Nanobody variants against a DsrE family protein

One helical glutamate stood out in the site on this DsrE family protein from Nitrososphaerota: the starting nanobody gathered much of its CDR2 loop around it and touched it with CDR3 as well.

Target sequence: MTEKYAIVSLTDPSDHPRIYHTFLYLYDLKENGVDAELFLDGASAKIIDELEKNPNDIIIPLYDKAVRDGLIKQACGFCANAFKVKDKILETKIQMTAEDGHIELVSSLKMGIEL

Starting nanobody: EVQLVESGGGLVQPGGSLRLSCAASGRTFSDYRMAWFRQAPGQEREFVAGISLRGGKILYADSVRGRFTNSRDNSKNTLYLQMNSLRAEDTAVYYCAALEGGLVHIRESESDYDYWGQGTLVTVSS

Here is the predicted structure of the unmutated complex.
């Protein structure tokens, strides 16, 4: 069985090198047989707003591929509301928690393996 | 995959109006950015209009702005193009196209779109 990993991005997406490496590591894990999913928490809830500033950003091809591959699991709805980017995320297929809800990372990791 | 079928094309006089529809089936229509393209004989496909998943952003080609209205009804899985003040230069096969909804930005290149309908012919002639 492939072990499941969560990548939680908290970085402000204006830090392009950090955001770019987040996607590189996501795909490095995937290409080495590691089942990894990305969660957009904290300031990373602003990623769509940031990428929309430059439609030719070098991050966009990796981002689009991650969306197509279903690797962006969830965005924090509380954080999206606080940063006033909720409507932007709603215009995408990315799933978002409720306005009073946080990333559901702990419940996902602790669903347990019942044998 | 999503399947797209255009309808509503036909022959119309200059200055007339037509409404095109694009019915979607298969995967969830509301997960896609949608666009209309057109292709005149001997020409490459050109962008006409695009719309975000929930309609918060709509973009028009300069040649149709003010004359065409792009809209969608996600409850009916249908994309619409209302074409008013039609001109001979609007004669083309009109295609609807779909792109995964990762961003809000409307893409204008045909190579960006993953799914296509088979087209509906619009002829504007006296």

Numbering is sequential along each chain, with no antibody scheme applied. All structures and changes in binding described here were computed, and none was measured.

The glutamate was the target's E91, hydrogen bonded to the nanobody's S52 and to the backbone of L53, R54 and G56. In CDR3, L103 lay against the target's I48, L51, I60 and Y63, while E100 and D114 formed salt bridges with the target's K93 and R68, respectively. Each variant was built on the best design so far, the baseline, and compared with it. Replacements always refer to the nanobody.

L53K/G101Q/D114E ranked far worse than the starting design. L53 had rested against the target's E91 and T92, G101 had shared a backbone hydrogen bond with K93, and D114 had paired with R68. The variant could not be placed reliably on the target, so the new contacts were unknown and no single replacement could be blamed.

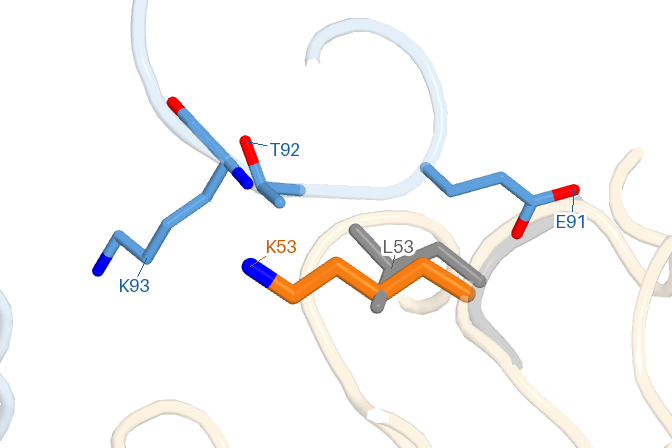
L53K laid onto the earlier pose near the target's E91, T92 and K93, with the old side chain gray, the new one orange and target residues blue. The close-ups each come from a single predicted structure, whose polar contacts are dashed; a bond that most other predictions lack is treated as absent in the text.

With D31Y/V104K/D114E, computed binding fell sharply. D31 in CDR1 had touched the target's K93, and V104 had lain against E91 while its backbone bonded to the target's E52. A lysine might seem suited to those glutamates, but no dependable binding mode emerged. D114E had now appeared twice, though never alone.

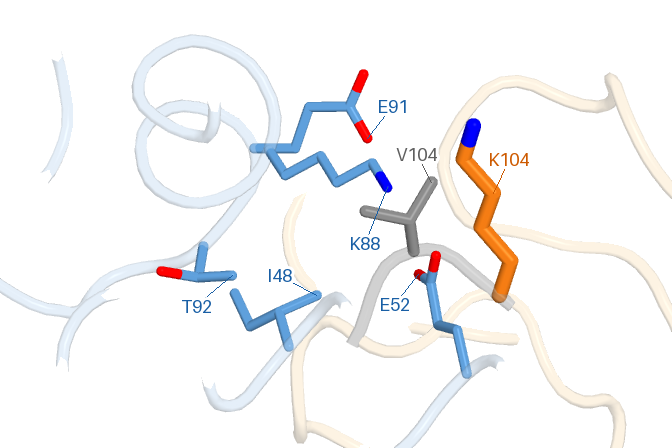
V104K with the target's I48, E52, K88, E91 and T92.

L103I ranked worse. Isoleucine kept the contacts with the target's I60 and Y63 but lost I48 and L51. The two side chains are isomers, so shape was the likely cause: isoleucine branches next to the backbone, whereas leucine branches farther out and apparently spanned the hydrophobic patch more fully.

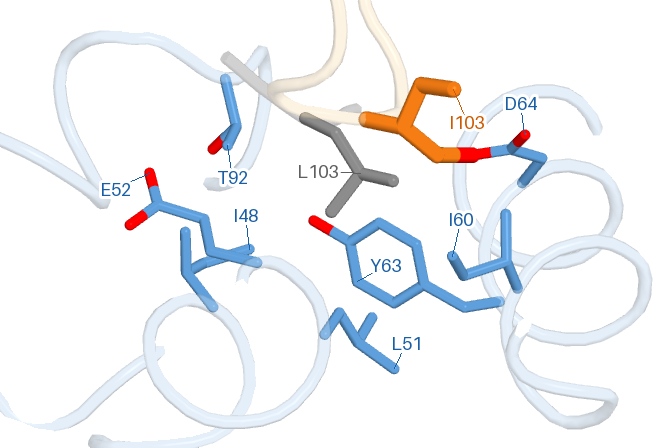
L103I with the target's I48, L51, E52, I60, Y63, D64 and T92.

Computed binding went down with R33N/G56H/G101W. N33 lost the arginine's faint contact with the target's D64, H56 hydrogen bonded to E91 in place of the glycine's backbone bond, and W101 traded a backbone bond to K93 for contact with V67 and K93. The pose shifted. The nanobody's K57 gained a salt bridge with the target's E52, but L103 slid off L51 and I60 toward D64, which may have outweighed the gains.

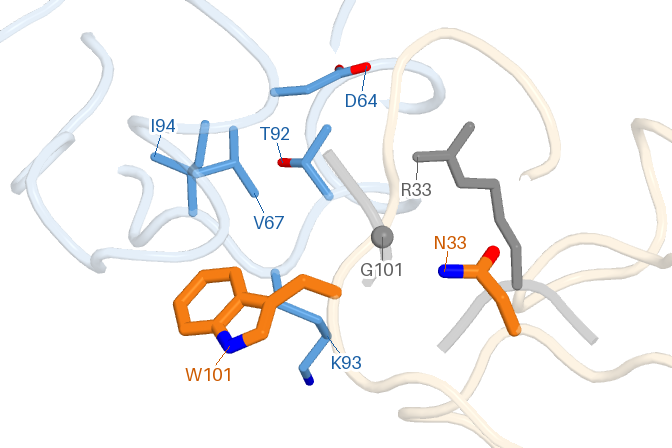
G101W and R33N with the target's D64, V67, T92, K93 and I94.

G56S ranked better and became the baseline. Serine kept the backbone hydrogen bond to the target's E91, added one from its hydroxyl and nestled against the glutamate. The neighboring G55 also gained a backbone bond to E91. A carboxylate can accept hydrogen bonds from several directions, and CDR2 now seemed to satisfy it more completely.

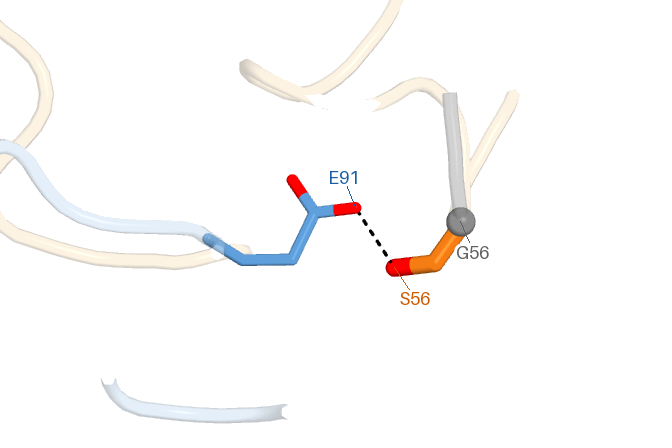
G56S with the target's E91.

D31L/G101Y/L103N lowered computed binding steeply. The prediction settled on no trustworthy complex. D31 and G101 had both met the target's K93, and L103 had covered L51, E52, I60 and Y63. A polar amide is a poor match for that largely hydrophobic surface, although its effect could not be separated from the other replacements.

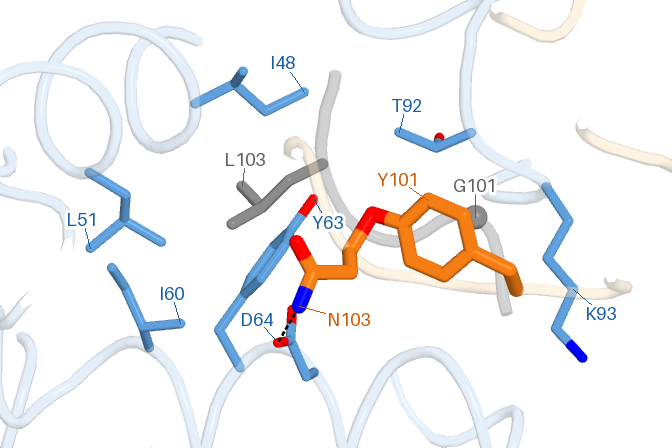
L103N and G101Y with the target's I48, L51, I60, Y63, D64, T92 and K93.

L53T/L103V/R107Y ranked far below the baseline. It shortened both leucines, one from beside the target's E91 and T92 and one from the hydrophobic patch, and removed an arginine that had hydrogen bonded to the target's N56 and the backbone of P55. Any of these could have mattered, and the placement was too uncertain to tell.

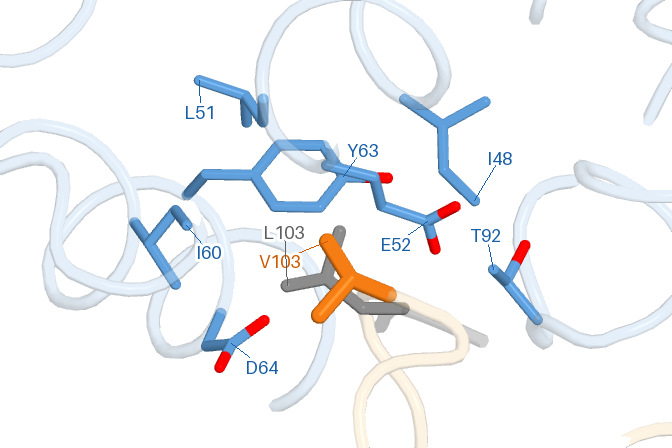
L103V with the target's I48, L51, E52, I60, Y63, D64 and T92.

For R54Y/L103A/D114T, computed binding dropped a long way. R54 had bonded to the backbone of the target's L90 and leaned on L90 and E91, while D114 by now only grazed R68. Alanine would leave most of leucine's space at 103 empty, a plausible contributor, but there was no credible pose in which to check.

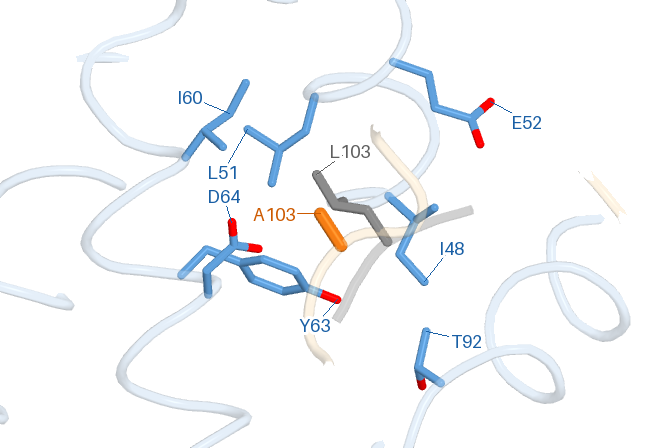
L103A with the target's I48, L51, E52, I60, Y63, D64 and T92.

D31N/S52N/L53W also ranked far worse. Besides altering the D31 contact with the target's K93, it enlarged adjacent CDR2 residues that had both hydrogen bonded to E91. Crowding around the glutamate was one possibility, though the nanobody's position was too poorly defined to show it.

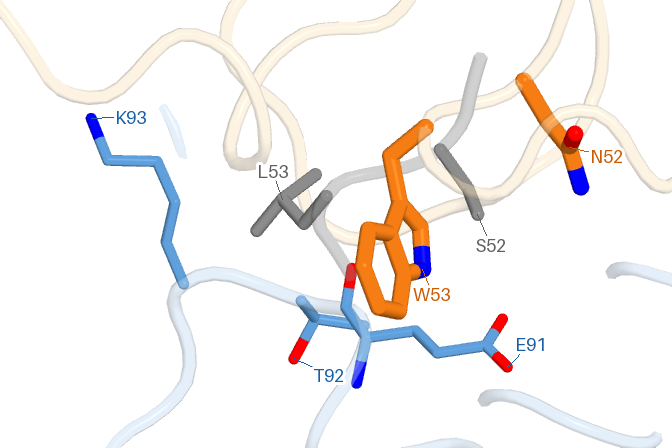
L53W and S52N with the target's E91, T92 and K93.

Computed binding went up with G102Y, which was carried forward. Glycine had offered only a backbone hydrogen bond to the target's Y63. Tyrosine kept it, added another to D64, and spread its side chain over Y63, D64, V67, R68 and K93. The ring probably filled vacant space, since valine and the aliphatic stems of arginine and lysine make good partners for an aromatic face. Meanwhile the nanobody's E100 formed a salt bridge with R68, and in CDR1, D31 left K93 and R27 moved from one like-charged neighbor, K93, to another, R68.

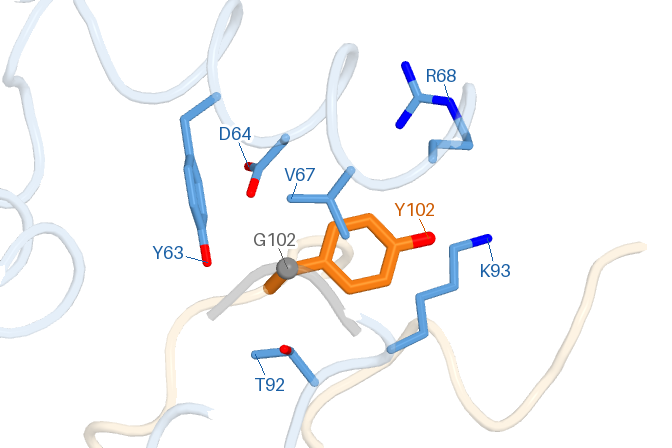
G102Y with the target's Y63, D64, V67, R68, T92 and K93.

S56Y/K57R/H105K ranked better and took over as the baseline. Y56 gave up the serine's hydroxyl bond to the target's E91 but kept the backbone bond and lay across D87, L90 and E91. K57 had only brushed E91, whereas R57 rested against the target's K88 despite their like charges. K105, like the histidine, touched the target's E52 and bonded to it through the backbone. The broader cover from Y56 was an attractive explanation, but the gain belonged to the three replacements together.

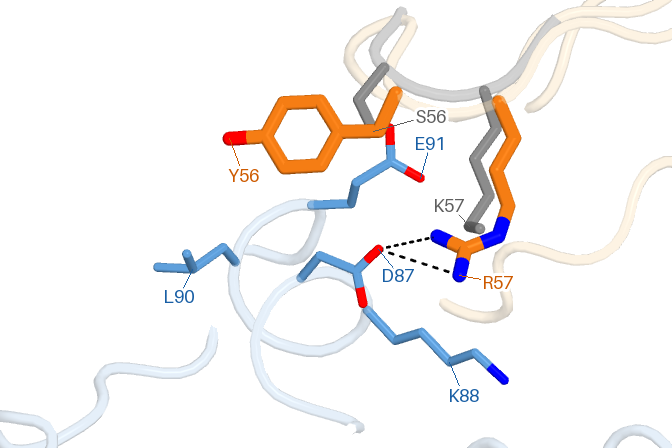
S56Y and K57R with the target's D87, K88, L90 and E91.

S52D sent computed binding down. The serine had hydrogen bonded to the target's E91, and aspartate put a negative charge beside that glutamate instead. The nanobody's L53 also came away from E91 and T92, and R54 lost its backbone bond to E91, suggesting that repulsion had loosened the neighboring part of the loop.

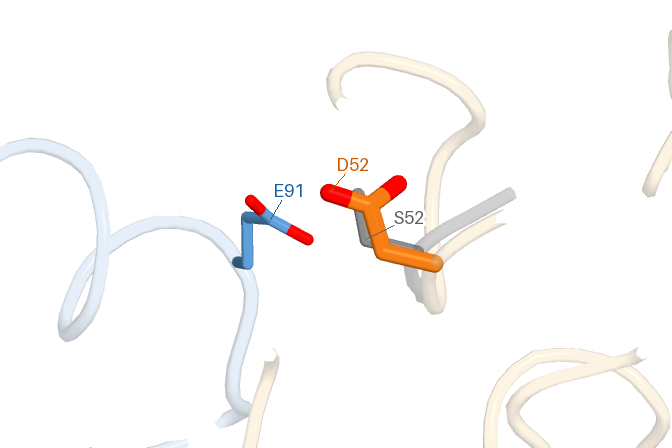
S52D with the target's E91.

G55F ranked far worse. The glycine's backbone had hydrogen bonded to the target's E91, which phenylalanine scarcely reached. L53 lost its hold on E91 and T92, and R54 its bond to the E91 backbone. Glycine permits backbone angles that are unfavorable for other residues, and the CDR2 turn may have needed that freedom or simply lacked room for a ring.

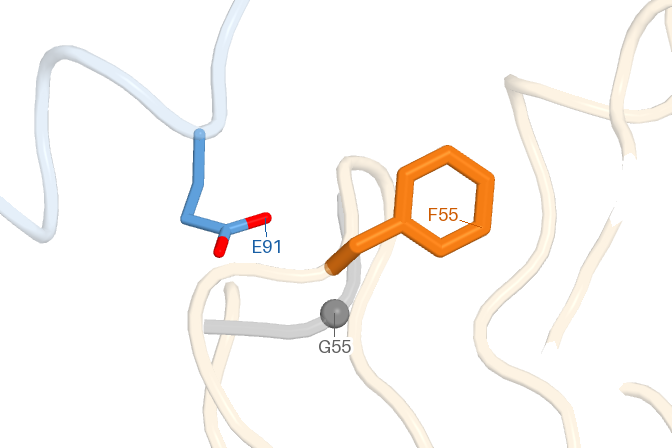
G55F with the target's E91.

L103D produced a large fall in computed binding. No reliable complex was predicted, and here a single replacement was responsible. Leucine had been seated among the target's I48, L51, E52, I60 and Y63. Aspartate would have to bury a charge against mostly nonpolar side chains, close to the like charge of E52, which likely explained the loss.

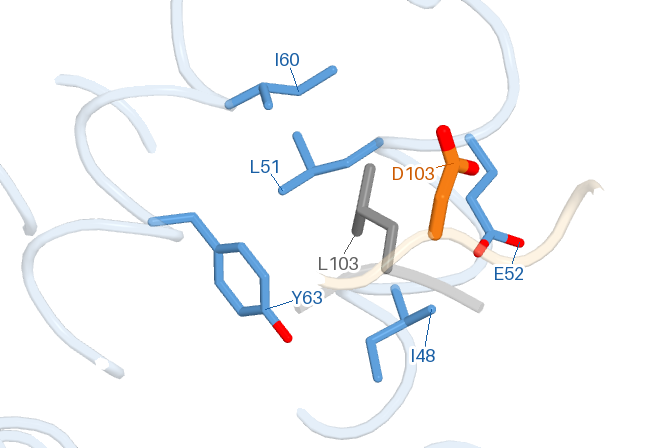
L103D laid onto the earlier pose, with the target's I48, L51, E52, I60 and Y63.

Y102D ranked below the baseline. Aspartate retained the backbone bonds to the target's Y63 and D64 and still touched Y63, V67 and T92, but it lost the ring's close contacts with D64, R68 and K93. It made no salt bridge with either basic residue, although the nanobody's D31 gained one with K93. CDR2 also lost some contacts around E91. As with glycine, the backbone bonding apparently could not make up for the missing ring.

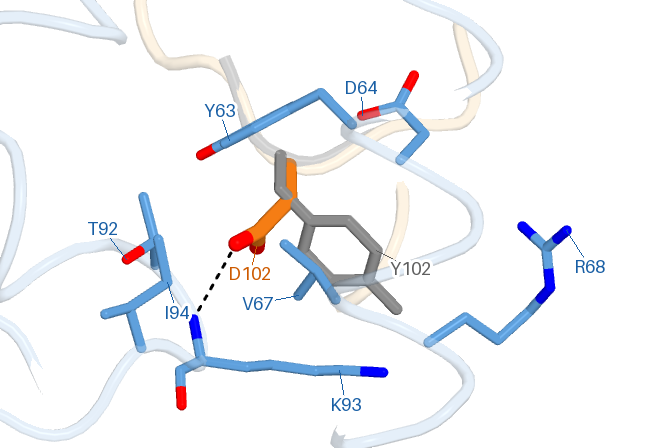
Y102D with the target's Y63, D64, V67, R68, T92, K93 and I94.

After R54S, computed binding was lower. Serine kept the backbone bond and close contact with the target's E91, and bonded to its side chain where arginine had reached its backbone. That looked like an even trade, but L53 lost contact with E91 and T92, and G55 lost its bond to E91. The arginine may have helped hold its neighbors in position.

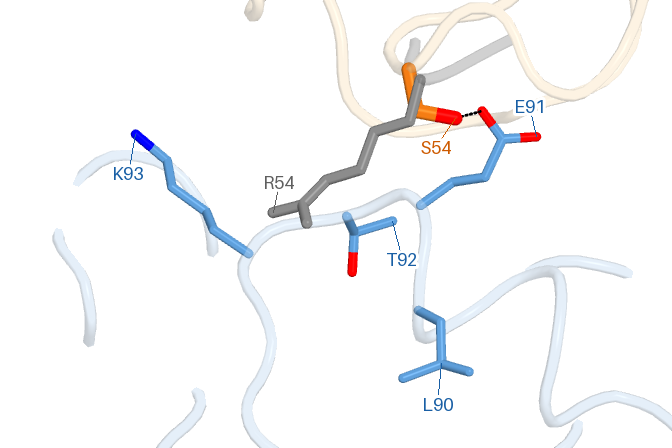
R54S with the target's L90, E91, T92 and K93.

R54T/L103K/R107M ranked much worse. It removed the arginine beside the target's E91, brought a charge to the hydrophobic patch, and replaced R107, which had bonded to the backbone of the target's E52 and rested on P55. The resulting pose was unreliable. Single replacements at 54 and 103 had already ranked worse, so either site could have contributed, as could 107.

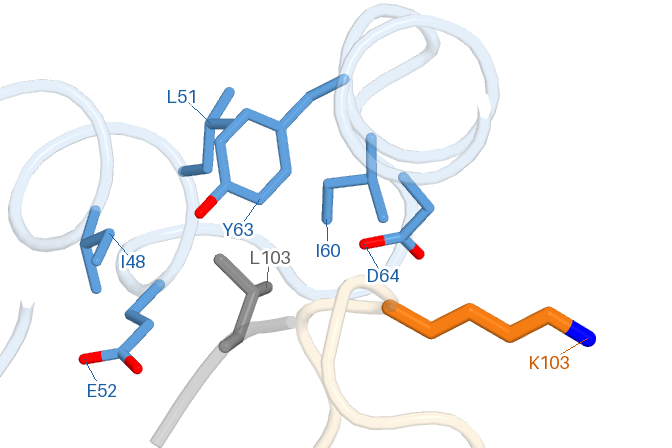
L103K laid onto the earlier pose, with the target's I48, L51, E52, I60, Y63 and D64.

L103V on its own brought computed binding far down. Valine still touched the target's L51 and Y63 but no longer reached I48, E52 or I60. The nanobody also lost the backbone bonds from V104 to E52 and G55 to E91, and the E100 salt bridge with R68. Hydrophobicity alone was evidently insufficient, and the shorter side chain seemed to unsettle both loops.

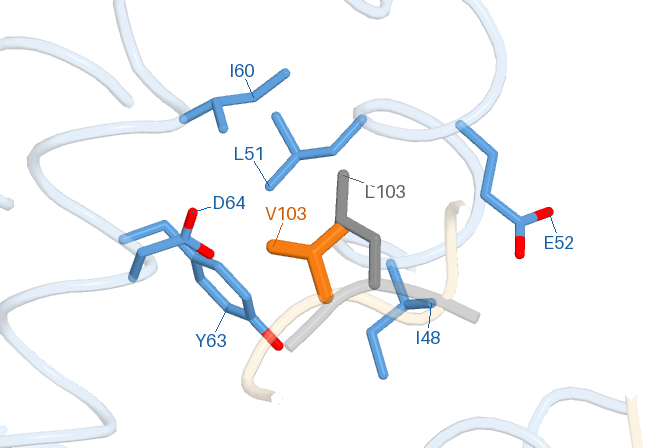
L103V with the target's I48, L51, E52, I60, Y63 and D64.

The best design overall was the baseline established by S56Y/K57R/H105K. It differed from the start by G56Y/K57R/G102Y/H105K, ranked far better, and had a confidently predicted interface.

Final nanobody: EVQLVESGGGLVQPGGSLRLSCAASGRTFSDYRMAWFRQAPGQEREFVAGISLRGYRILYADSVRGRFTNSRDNSKNTLYLQMNSLRAEDTAVYYCAALEGYLVKIRESESDYDYWGQGTLVTVSS

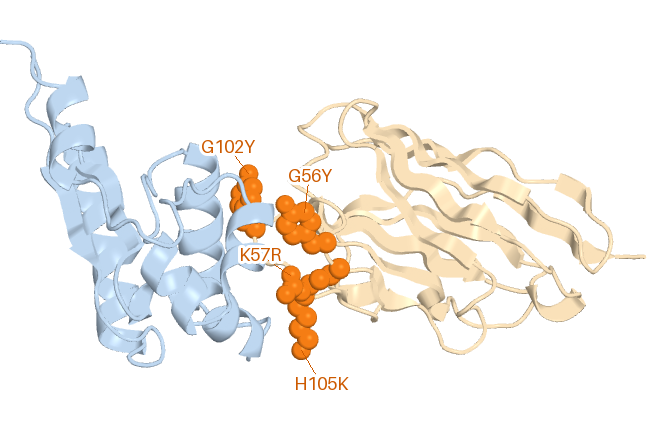
The whole final complex, with the target pale blue, the nanobody pale orange and the side chains that differ from the start as orange spheres.

For this target, the predictions favored leucine at nanobody position 103, reaching across the patch formed by the target's I48, L51, I60 and Y63. Beside it they favored tyrosine at 102, covering V67 and the stems of R68 and K93 while its backbone bonded to Y63 and D64. Around the target's E91 they favored a CDR2 rich in hydrogen bond donors, with serine at 52, arginine at 54 and glycine at 55. Position 56 had room for a side chain: serine ranked above glycine, and tyrosine ranked higher still in the company of R57 and K105. The nanobody's L53, E100, V104 and R107 completed the modelled interface, but none was tested alone. The things to avoid, by these predictions, were a shorter, beta-branched or charged side chain at 103, aspartate at 52 or 102, trimming the arginine at 54, and a bulky ring at 55.